Fitting an antibody Fv to a bacterial DUF6948 domain

The chemical problem on this bacterial DUF6948 domain-containing protein is a mixed surface, where short helices, strands and loops set hydrocarbon side chains beside hydroxyls and charges. A binder has to cover nonpolar groups without stranding polar ones away from water.

Target sequence: MIGKTCIIRTNSAGVFLGTVKERKGKEVLLTDARRIWYWDGAATLSQLANEGTSKPGNCKFPAPVAEVLLTEAIEIIPATEAAIASIAAVPAWKK

Starting Fv: VH: QVQLQQPGAELVKPGASVKLSCKASGYDFTYSSMHWVKQRPGRGLEWIGRIIPVYNSRAYNEKFKSKATLQVDKPSSTAYMQLSSLTSEDSAVYYCARVVYSHHYQFVYWGQGTTLTVSS VL: QAVVTQESALTTSPGETVTLTCRSSTGAITTSNGPNWVQEKPDHLFTGLIGGTSNRIPGVPARFSGSLIGDKAALTITGGQTEDEAIYFCALLYGSTWVFGGGTKLTVL

Predicted starting complex, target first:
Amino acid sequence: MIGKTCIIRTNSAGVFLGTVKERKGKEVLLTDARRIWYWDGAATLSQLANEGTSKPGNCKFPAPVAEVLLTEAIEIIPATEAAIASIAAVPAWKK
Amino acid sequence: QVQLQQPGAELVKPGASVKLSCKASGYDFTYSSMHWVKQRPGRGLEWIGRIIPVYNSRAYNEKFKSKATLQVDKPSSTAYMQLSSLTSEDSAVYYCARVVYSHHYQFVYWGQGTTLTVSS
Amino acid sequence: QAVVTQESALTTSPGETVTLTCRSSTGAITTSNGPNWVQEKPDHLFTGLIGGTSNRIPGVPARFSGSLIGDKAALTITGGQTEDEAIYFCALLYGSTWVFGGGTKLTVL
């Protein structure tokens, strides 16, 4: 997992896409992490990690943060090349 | 309008390293992938790798994993490829290319290439 | 390692239709390979034409079309013009690795 771009679900802090820098127990340090606040165009995180989104305009993904330490990761899914490219193409959501 | 600006030529000695640049303008550099391609006469095109700036995500052709290192500088919208331990086999034209994804990949814009000459 | 094969050279005439092909050593080409077509003109001038099998890049003339034909990817130039004389490369995606074909030199006489 180290050095791979993954989708991470946390117990209570939501879902992220980011590059795994470090892991220790349930803790995951991500670089260039983008919160997946809301997604559409995929039935599950498994589909999102394998295929990306078919509805990028409906997704709400803010601009990335340089680092985030996730203190309670519950699943870590490596993203495919297609998924990484698809998620990258979603415009930054901001108010 | 989209532009990918590369230096026209680089001359380096065998054994050295070189850092080739590709300055992008006219699009959102952070959210679009940058690919690098090698061209030698009679040898066609070889894909070296790509970097997606927003995730700092890199993928390499296995042939080039120990030769090339891809980097970006987001504030300057500039992609870099470092080539190490240069030999005459590294003499080539190197292109950067913007590849976009919207349900499918498209190599939409190409730089004009940097001619690298490795000569003693 | 996958090998992508193209005709080395083809000749056509202005106004004629010509089809260039791209074959994968691993089997039939599918949309998962994301066939791309790129044109090279003199002085290293590269222009993207087609991506995702059949999707024309904006600004590319309508005479260029892409398709899958049998096991192969194809670039068709309908009503070719003298300025279409160039080298044409296909590129296929295998996992996260792109592989280019050897290029087809198209001569327009």

Binder residues carry H: for the heavy chain or L: for the light, and target residues have no prefix. Numbering is sequential along each chain and follows no antibody scheme. All structures, and all verdicts on whether binding rises, falls or holds, are computed rather than measured. The starting design has no reliable placement on the target, so it has no contacts to assign.

Round 1 tries H:H103R, replacing a CDR-H3 histidine with a longer, positively charged side chain. Introducing it lowers predicted affinity relative to the start. The binder remains unplaced, so no contact explains the drop.

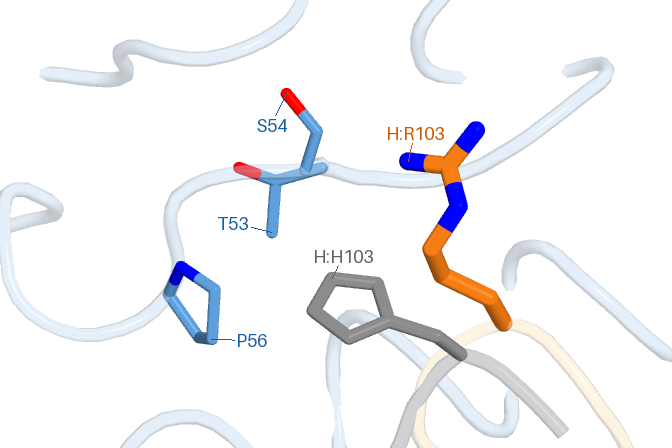
H:H103R near target Thr53, Ser54 and Pro56, with the old side chain gray, the new one orange and target residues blue. Dashes in these pictures mark polar contacts in a single prediction; the text goes by what most predictions agree on, which may be fewer bonds.

Round 2 exchanges an aromatic ring in CDR-H1 for a charge with H:Y31R. The variant is predicted to perform worse than the start. Neither residue has dependable contacts, which leaves the cause open.

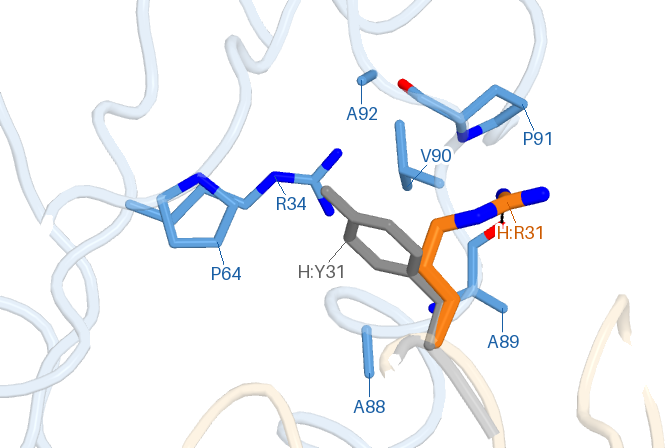
H:Y31R with target Arg34, Pro64 and Ala88 through Ala92.

Round 3 puts a smaller, more polar ring in CDR-H3 with H:Y101H. Modelled binding drops, again without a settled complex to interpret.

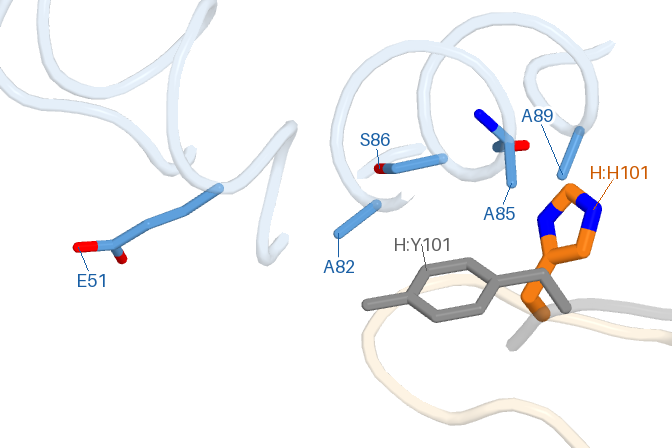
H:Y101H with target Glu51, Ala82, Ala85, Ser86 and Ala89.

Round 4 tries L:G95P, exchanging a flexible CDR-L3 glycine for proline. This weakens predicted binding. Proline may restrict the loop unfavorably, but the binder's position is still too uncertain to tell. The starting design stays.

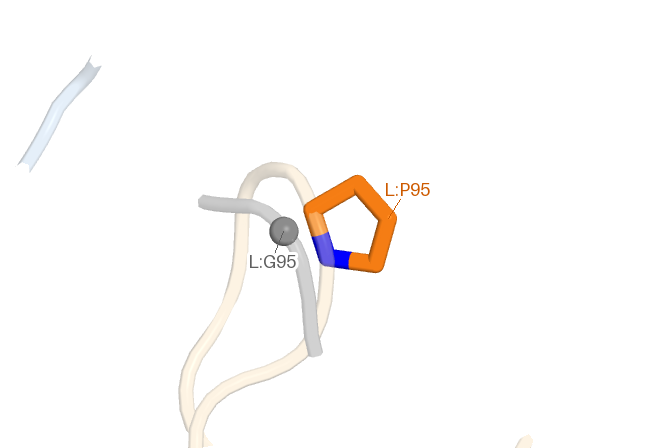
L:G95P, with no target residue close enough to draw.

Round 5 removes the hydroxyl from a CDR-H2 tyrosine, as yet without a known partner, through H:Y55F. Relative to the start, the Fv is predicted to be a better binder, and the mutation is kept. The complex now takes a definite shape. H:Phe55 lies against Leu17, Arg34, Ile84, Ile87 and Ala88, and its backbone hydrogen-bonds to Thr19. These neighbors are mostly nonpolar, and even arginine offers a hydrocarbon stem. Phenylalanine probably suits them because it supplies a ring with no hydroxyl to bury.

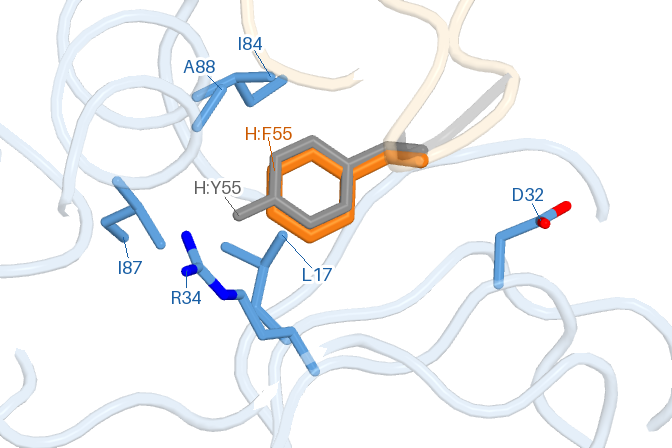
H:Y55F with target Leu17, Asp32, Arg34, Ile84, Ile87 and Ala88.

Round 6 tries H:S57L in CDR-H2, where the serine hydrogen-bonds to Thr5. Predicted affinity stays about level with the best design so far, and the mutation is not kept. Leucine reaches Ile84, but the hydrogen bond goes, as does a salt bridge between H:Lys74 and Asp32. The nonpolar gain and polar losses may roughly cancel.

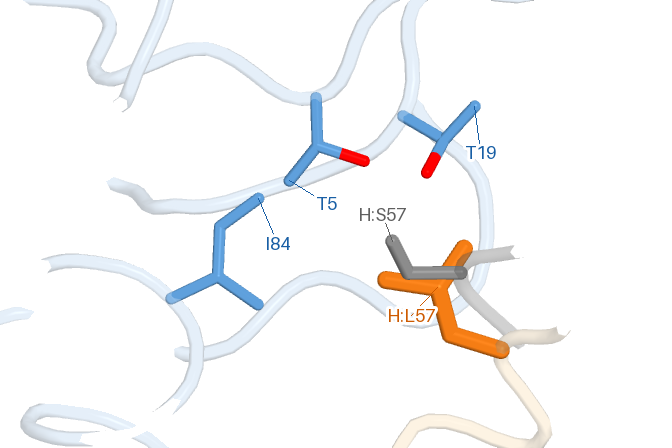
H:S57L with target Thr5, Thr19 and Ile84.

Round 7 replaces the same Thr5-bonded serine through H:S57I. This variant is predicted to perform on par with the best design so far, so serine stays. Isoleucine also meets Ile84 and gives up the same polar interactions, suggesting that the branching of the side chain matters little to this trade.

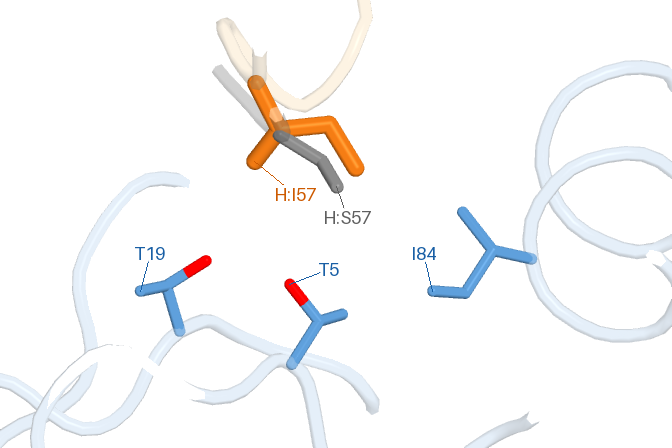
H:S57I with target Thr5, Thr19 and Ile84.

Round 8 adds a methyl group in CDR-H1 with H:S33T, at a serine with no persistent target contact. Modelled binding rises sharply, and the mutation is carried forward. The threonine itself only grazes Ala85, too little to explain the gain. Elsewhere, H:Phe55 adds Pro64, H:Tyr105 hydrogen-bonds to Glu81, and L:Leu93 settles against that same glutamate, while the H:Lys74 salt bridge to Asp32 disappears. The small branched side chain may steady the surrounding loops or shift how the Fv sits.

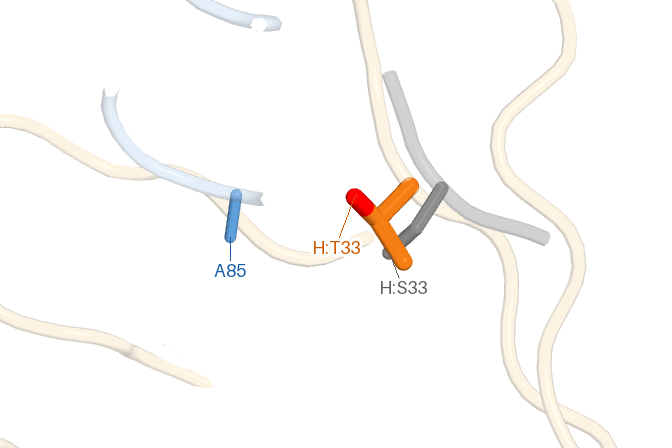
H:S33T with target Ala85.

Round 9 returns to H:S57L, with the serine now only brushing Thr5. The mutation improves predicted binding and is kept. H:Leu57 rests on both Thr5 and Ile84, although H:Phe55 loses Ile87. The serine's hydrogen bond and the H:Lys74 salt bridge are already gone, so leucine probably adds nonpolar contact without the cost it paid in round 6. A neutral mutation can be worth retesting once its surroundings change.

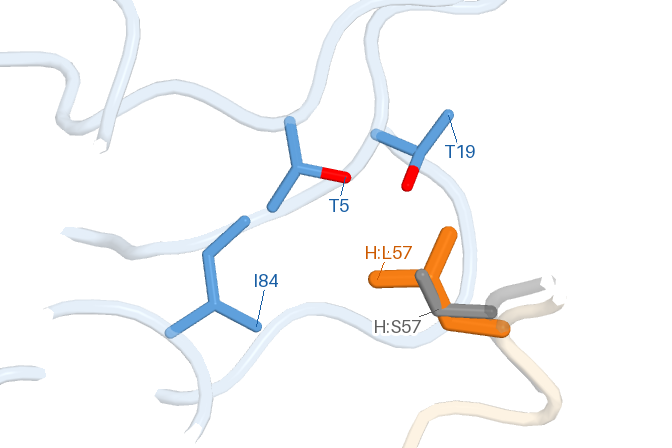
H:S57L with target Thr5, Thr19 and Ile84.

Round 10 revisits H:H103R, where the histidine now lies against Ser54 and hydrogen-bonds to its backbone. The result is predicted to be an equivalent binder to the best design so far, and histidine stays. Arginine makes only glancing contact with Ser54, and H:Leu57 loses Ile84. New contact between H:Tyr105 and Glu81 may offset these losses.

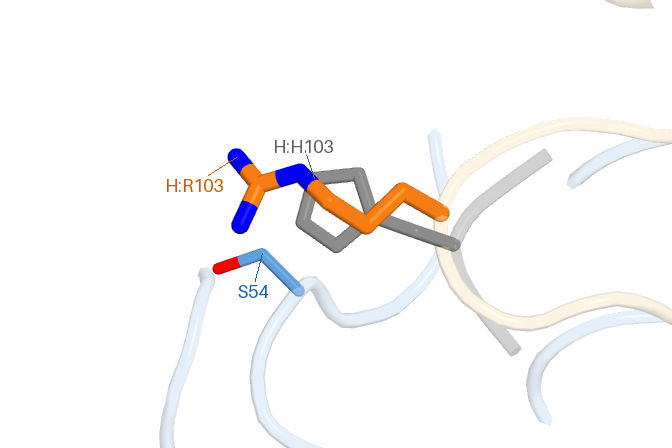
H:H103R with target Ser54.

Round 11 combines H:H103R + L:I29V + L:T97V. The histidine holds Ser54 as before, while the light-chain residues, in CDR-L1 and CDR-L3, have no lasting target contact. Introducing the set lowers predicted affinity, and it is dropped. Arginine touches and hydrogen-bonds to Ser54, neither valine engages the target, and H:Phe55 regains Ile87. However, H:Leu57 leaves both Thr5 and Ile84. That may be the cost, and since arginine alone is neutral the valines are suspects, though they are not tested separately.

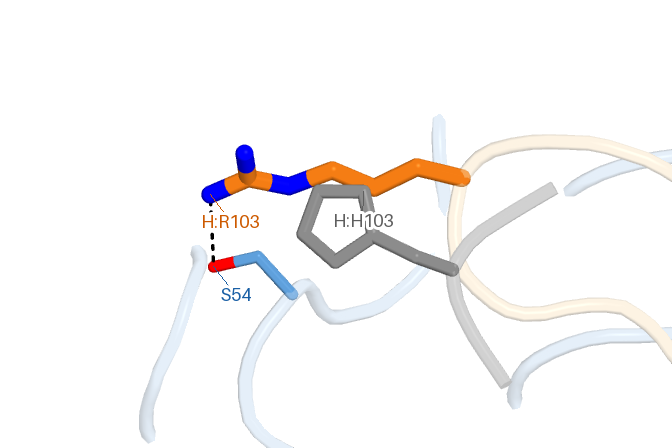
H:H103R with target Ser54.

Round 12 tries H:Y31M, where the tyrosine now rests against Arg34 and Ala92. The variant is predicted to perform far worse than the best design so far, and tyrosine stays. Methionine meets Pro91 instead. H:Leu57 loses Thr5, H:Tyr101 loses its hydrogen bond to the Glu51 backbone, and H:Tyr105 trades its bond to Glu81 for one to the Ala82 backbone. A flat ring against Arg34 may brace the whole interface in a way that a flexible chain cannot, which would also fit the arginine result in round 2.

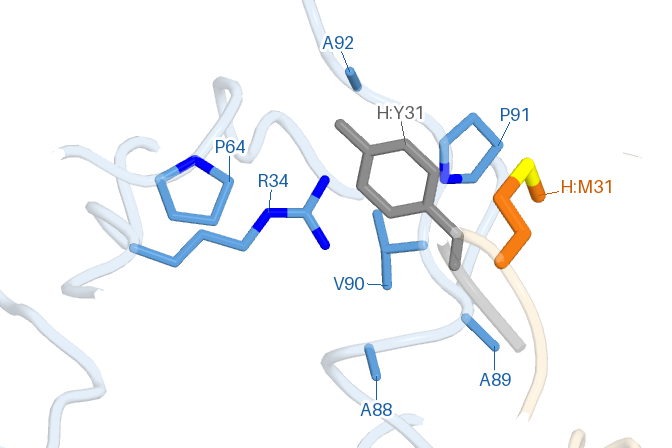
H:Y31M with target Arg34, Pro64 and Ala88 through Ala92.

Round 13 tries H:H104R at a CDR-H3 histidine with no stable target partner. Modelled binding holds about steady, and the mutation is not kept. Arginine finds no partner either, so its charge probably goes unused. Elsewhere, H:Tyr105 gains Ala82 and H:Leu57 loses Ile84.

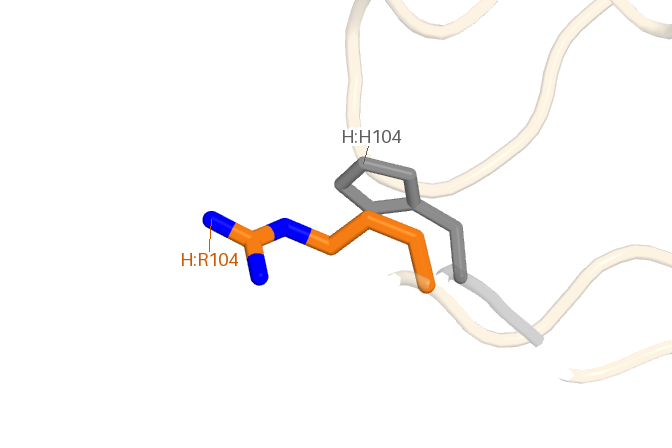
H:H104R, with no target residue close enough to draw.

Round 14 combines H:P53I + H:H103R + H:V108A. Of the old residues, only the histidine consistently touches the target, at Ser54. The set improves predicted binding and is carried forward. H:Arg103 now forms a salt bridge with Glu51, hydrogen-bonds to Ser54 and the Gly41 backbone, and lies against Ser54. H:Ile52 gains Ile84 as H:Leu57 loses it, and H:Tyr105 gains Ala82. Neither H:Ile53 in CDR-H2 nor H:Ala108 in CDR-H3 holds the target. Arginine's long, positive, hydrogen-donating side chain suits this cluster of oxygens, but it gives no predicted gain alone. Its companions may reshape the loops so that it can reach, and the credit belongs to the combination.

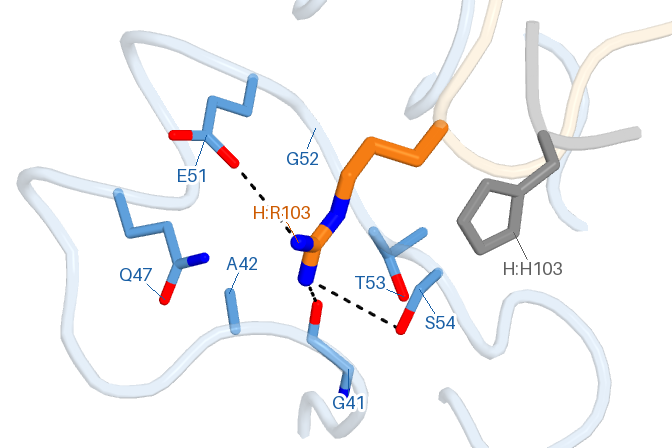
H:H103R with target Gly41, Ala42, Gln47 and Glu51 through Ser54.

Round 15 tries H:R58I + H:R103G + H:A108V. H:Arg103 links Gly41, Glu51 and Ser54, while the other old residues make no regular target contact. Relative to the best design so far, the result is predicted to be a poorer binder, and it is set aside. None of the new residues engages the target. H:Ile52 also loses Ile84, H:Phe55 loses Pro64, and H:Tyr105 loses its bond to Glu81. Removing the H:Arg103 network is a plausible cause, though the other mutations may contribute.

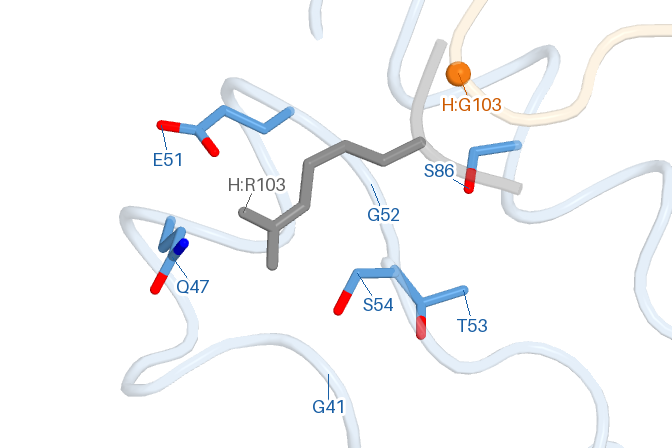
H:R103G with target Gly41, Gln47, Glu51 through Ser54, and Ser86.

Round 16 tries H:S32K + H:I52M + H:L57Y, whose old residues respectively skim Ala88, rest on Ile84 and rest on Thr5. Introducing them greatly lowers predicted affinity, and they are not kept. The binder can no longer be placed reliably. Longer or bulkier side chains may crowd a close-fitting surface, but no single mutation can be blamed.

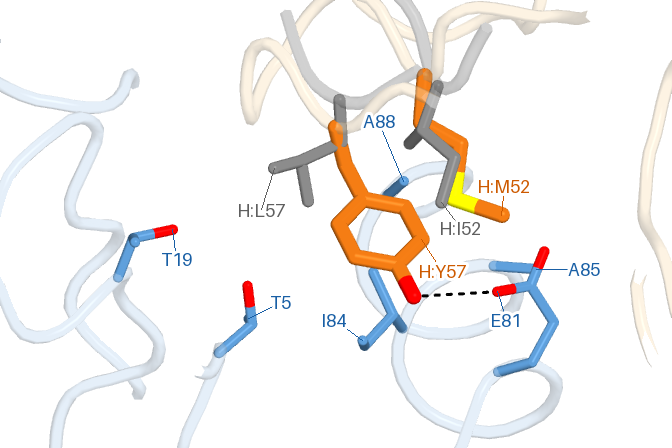
H:I52M + H:L57Y with target Thr5, Thr19, Glu81, Ile84, Ala85 and Ala88.

The best design overall is that of round 14, carrying H:S33T + H:P53I + H:Y55F + H:S57L + H:H103R + H:V108A. Its modelled interface is well defined, and it is predicted to bind far better than the start.

Final Fv: VH: QVQLQQPGAELVKPGASVKLSCKASGYDFTYSTMHWVKQRPGRGLEWIGRIIIVFNLRAYNEKFKSKATLQVDKPSSTAYMQLSSLTSEDSAVYYCARVVYSRHYQFAYWGQGTTLTVSS VL: QAVVTQESALTTSPGETVTLTCRSSTGAITTSNGPNWVQEKPDHLFTGLIGGTSNRIPGVPARFSGSLIGDKAALTITGGQTEDEAIYFCALLYGSTWVFGGGTKLTVL

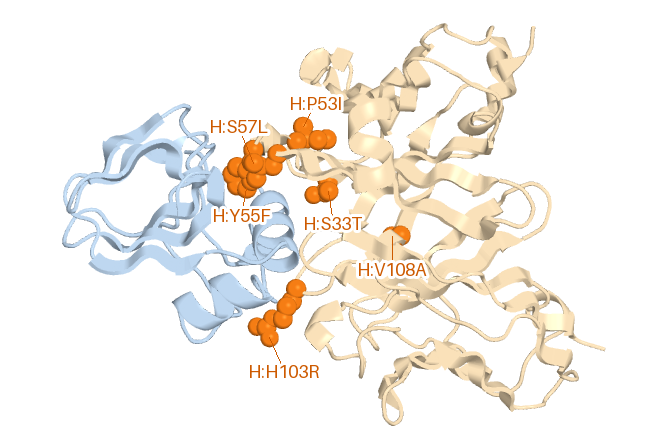
The whole final complex, with the target pale blue, the binder pale orange and side chains that differ from the start as orange spheres.

The predictions favor a nonpolar CDR-H2 against this target. H:Phe55 supplies a hydroxyl-free ring for Leu17, Arg34, Pro64, Ile84 and Ala88. Aliphatic side chains surround it, with H:Ile52 on Ile84, H:Val54 on Pro64 and Ala88, and H:Leu57 on Thr5. In CDR-H1, they favor the ring of H:Tyr31 against Arg34 and Ala92, and the small branched H:Thr33, whose benefit seems indirect.

Along the target's Glu81 to Ser86 stretch, the predictions favor rings that can also hydrogen-bond. H:Tyr101 covers Ala82, Ala85 and Ser86 while bonding to the Glu51 and Ala82 backbones, and H:Tyr105 covers Ala82 and Ala85 while bonding to Glu81. Between them, the small H:Ser102 touches Pro56 and bonds through its backbone to Ser86. Positive charge is favored where it reaches an acid: H:Arg50 at Glu81, which L:Leu93 also touches, and H:Arg103 at Glu51, in the company of H:Ile53 and H:Ala108.

The predictions argue against replacing the ring of H:Tyr31 with a flexible chain, restoring the hydroxyl on H:Phe55, or putting longer side chains at H:Ser32, H:Ile52 and H:Leu57 together. They offer no reward for added charge that finds no partner.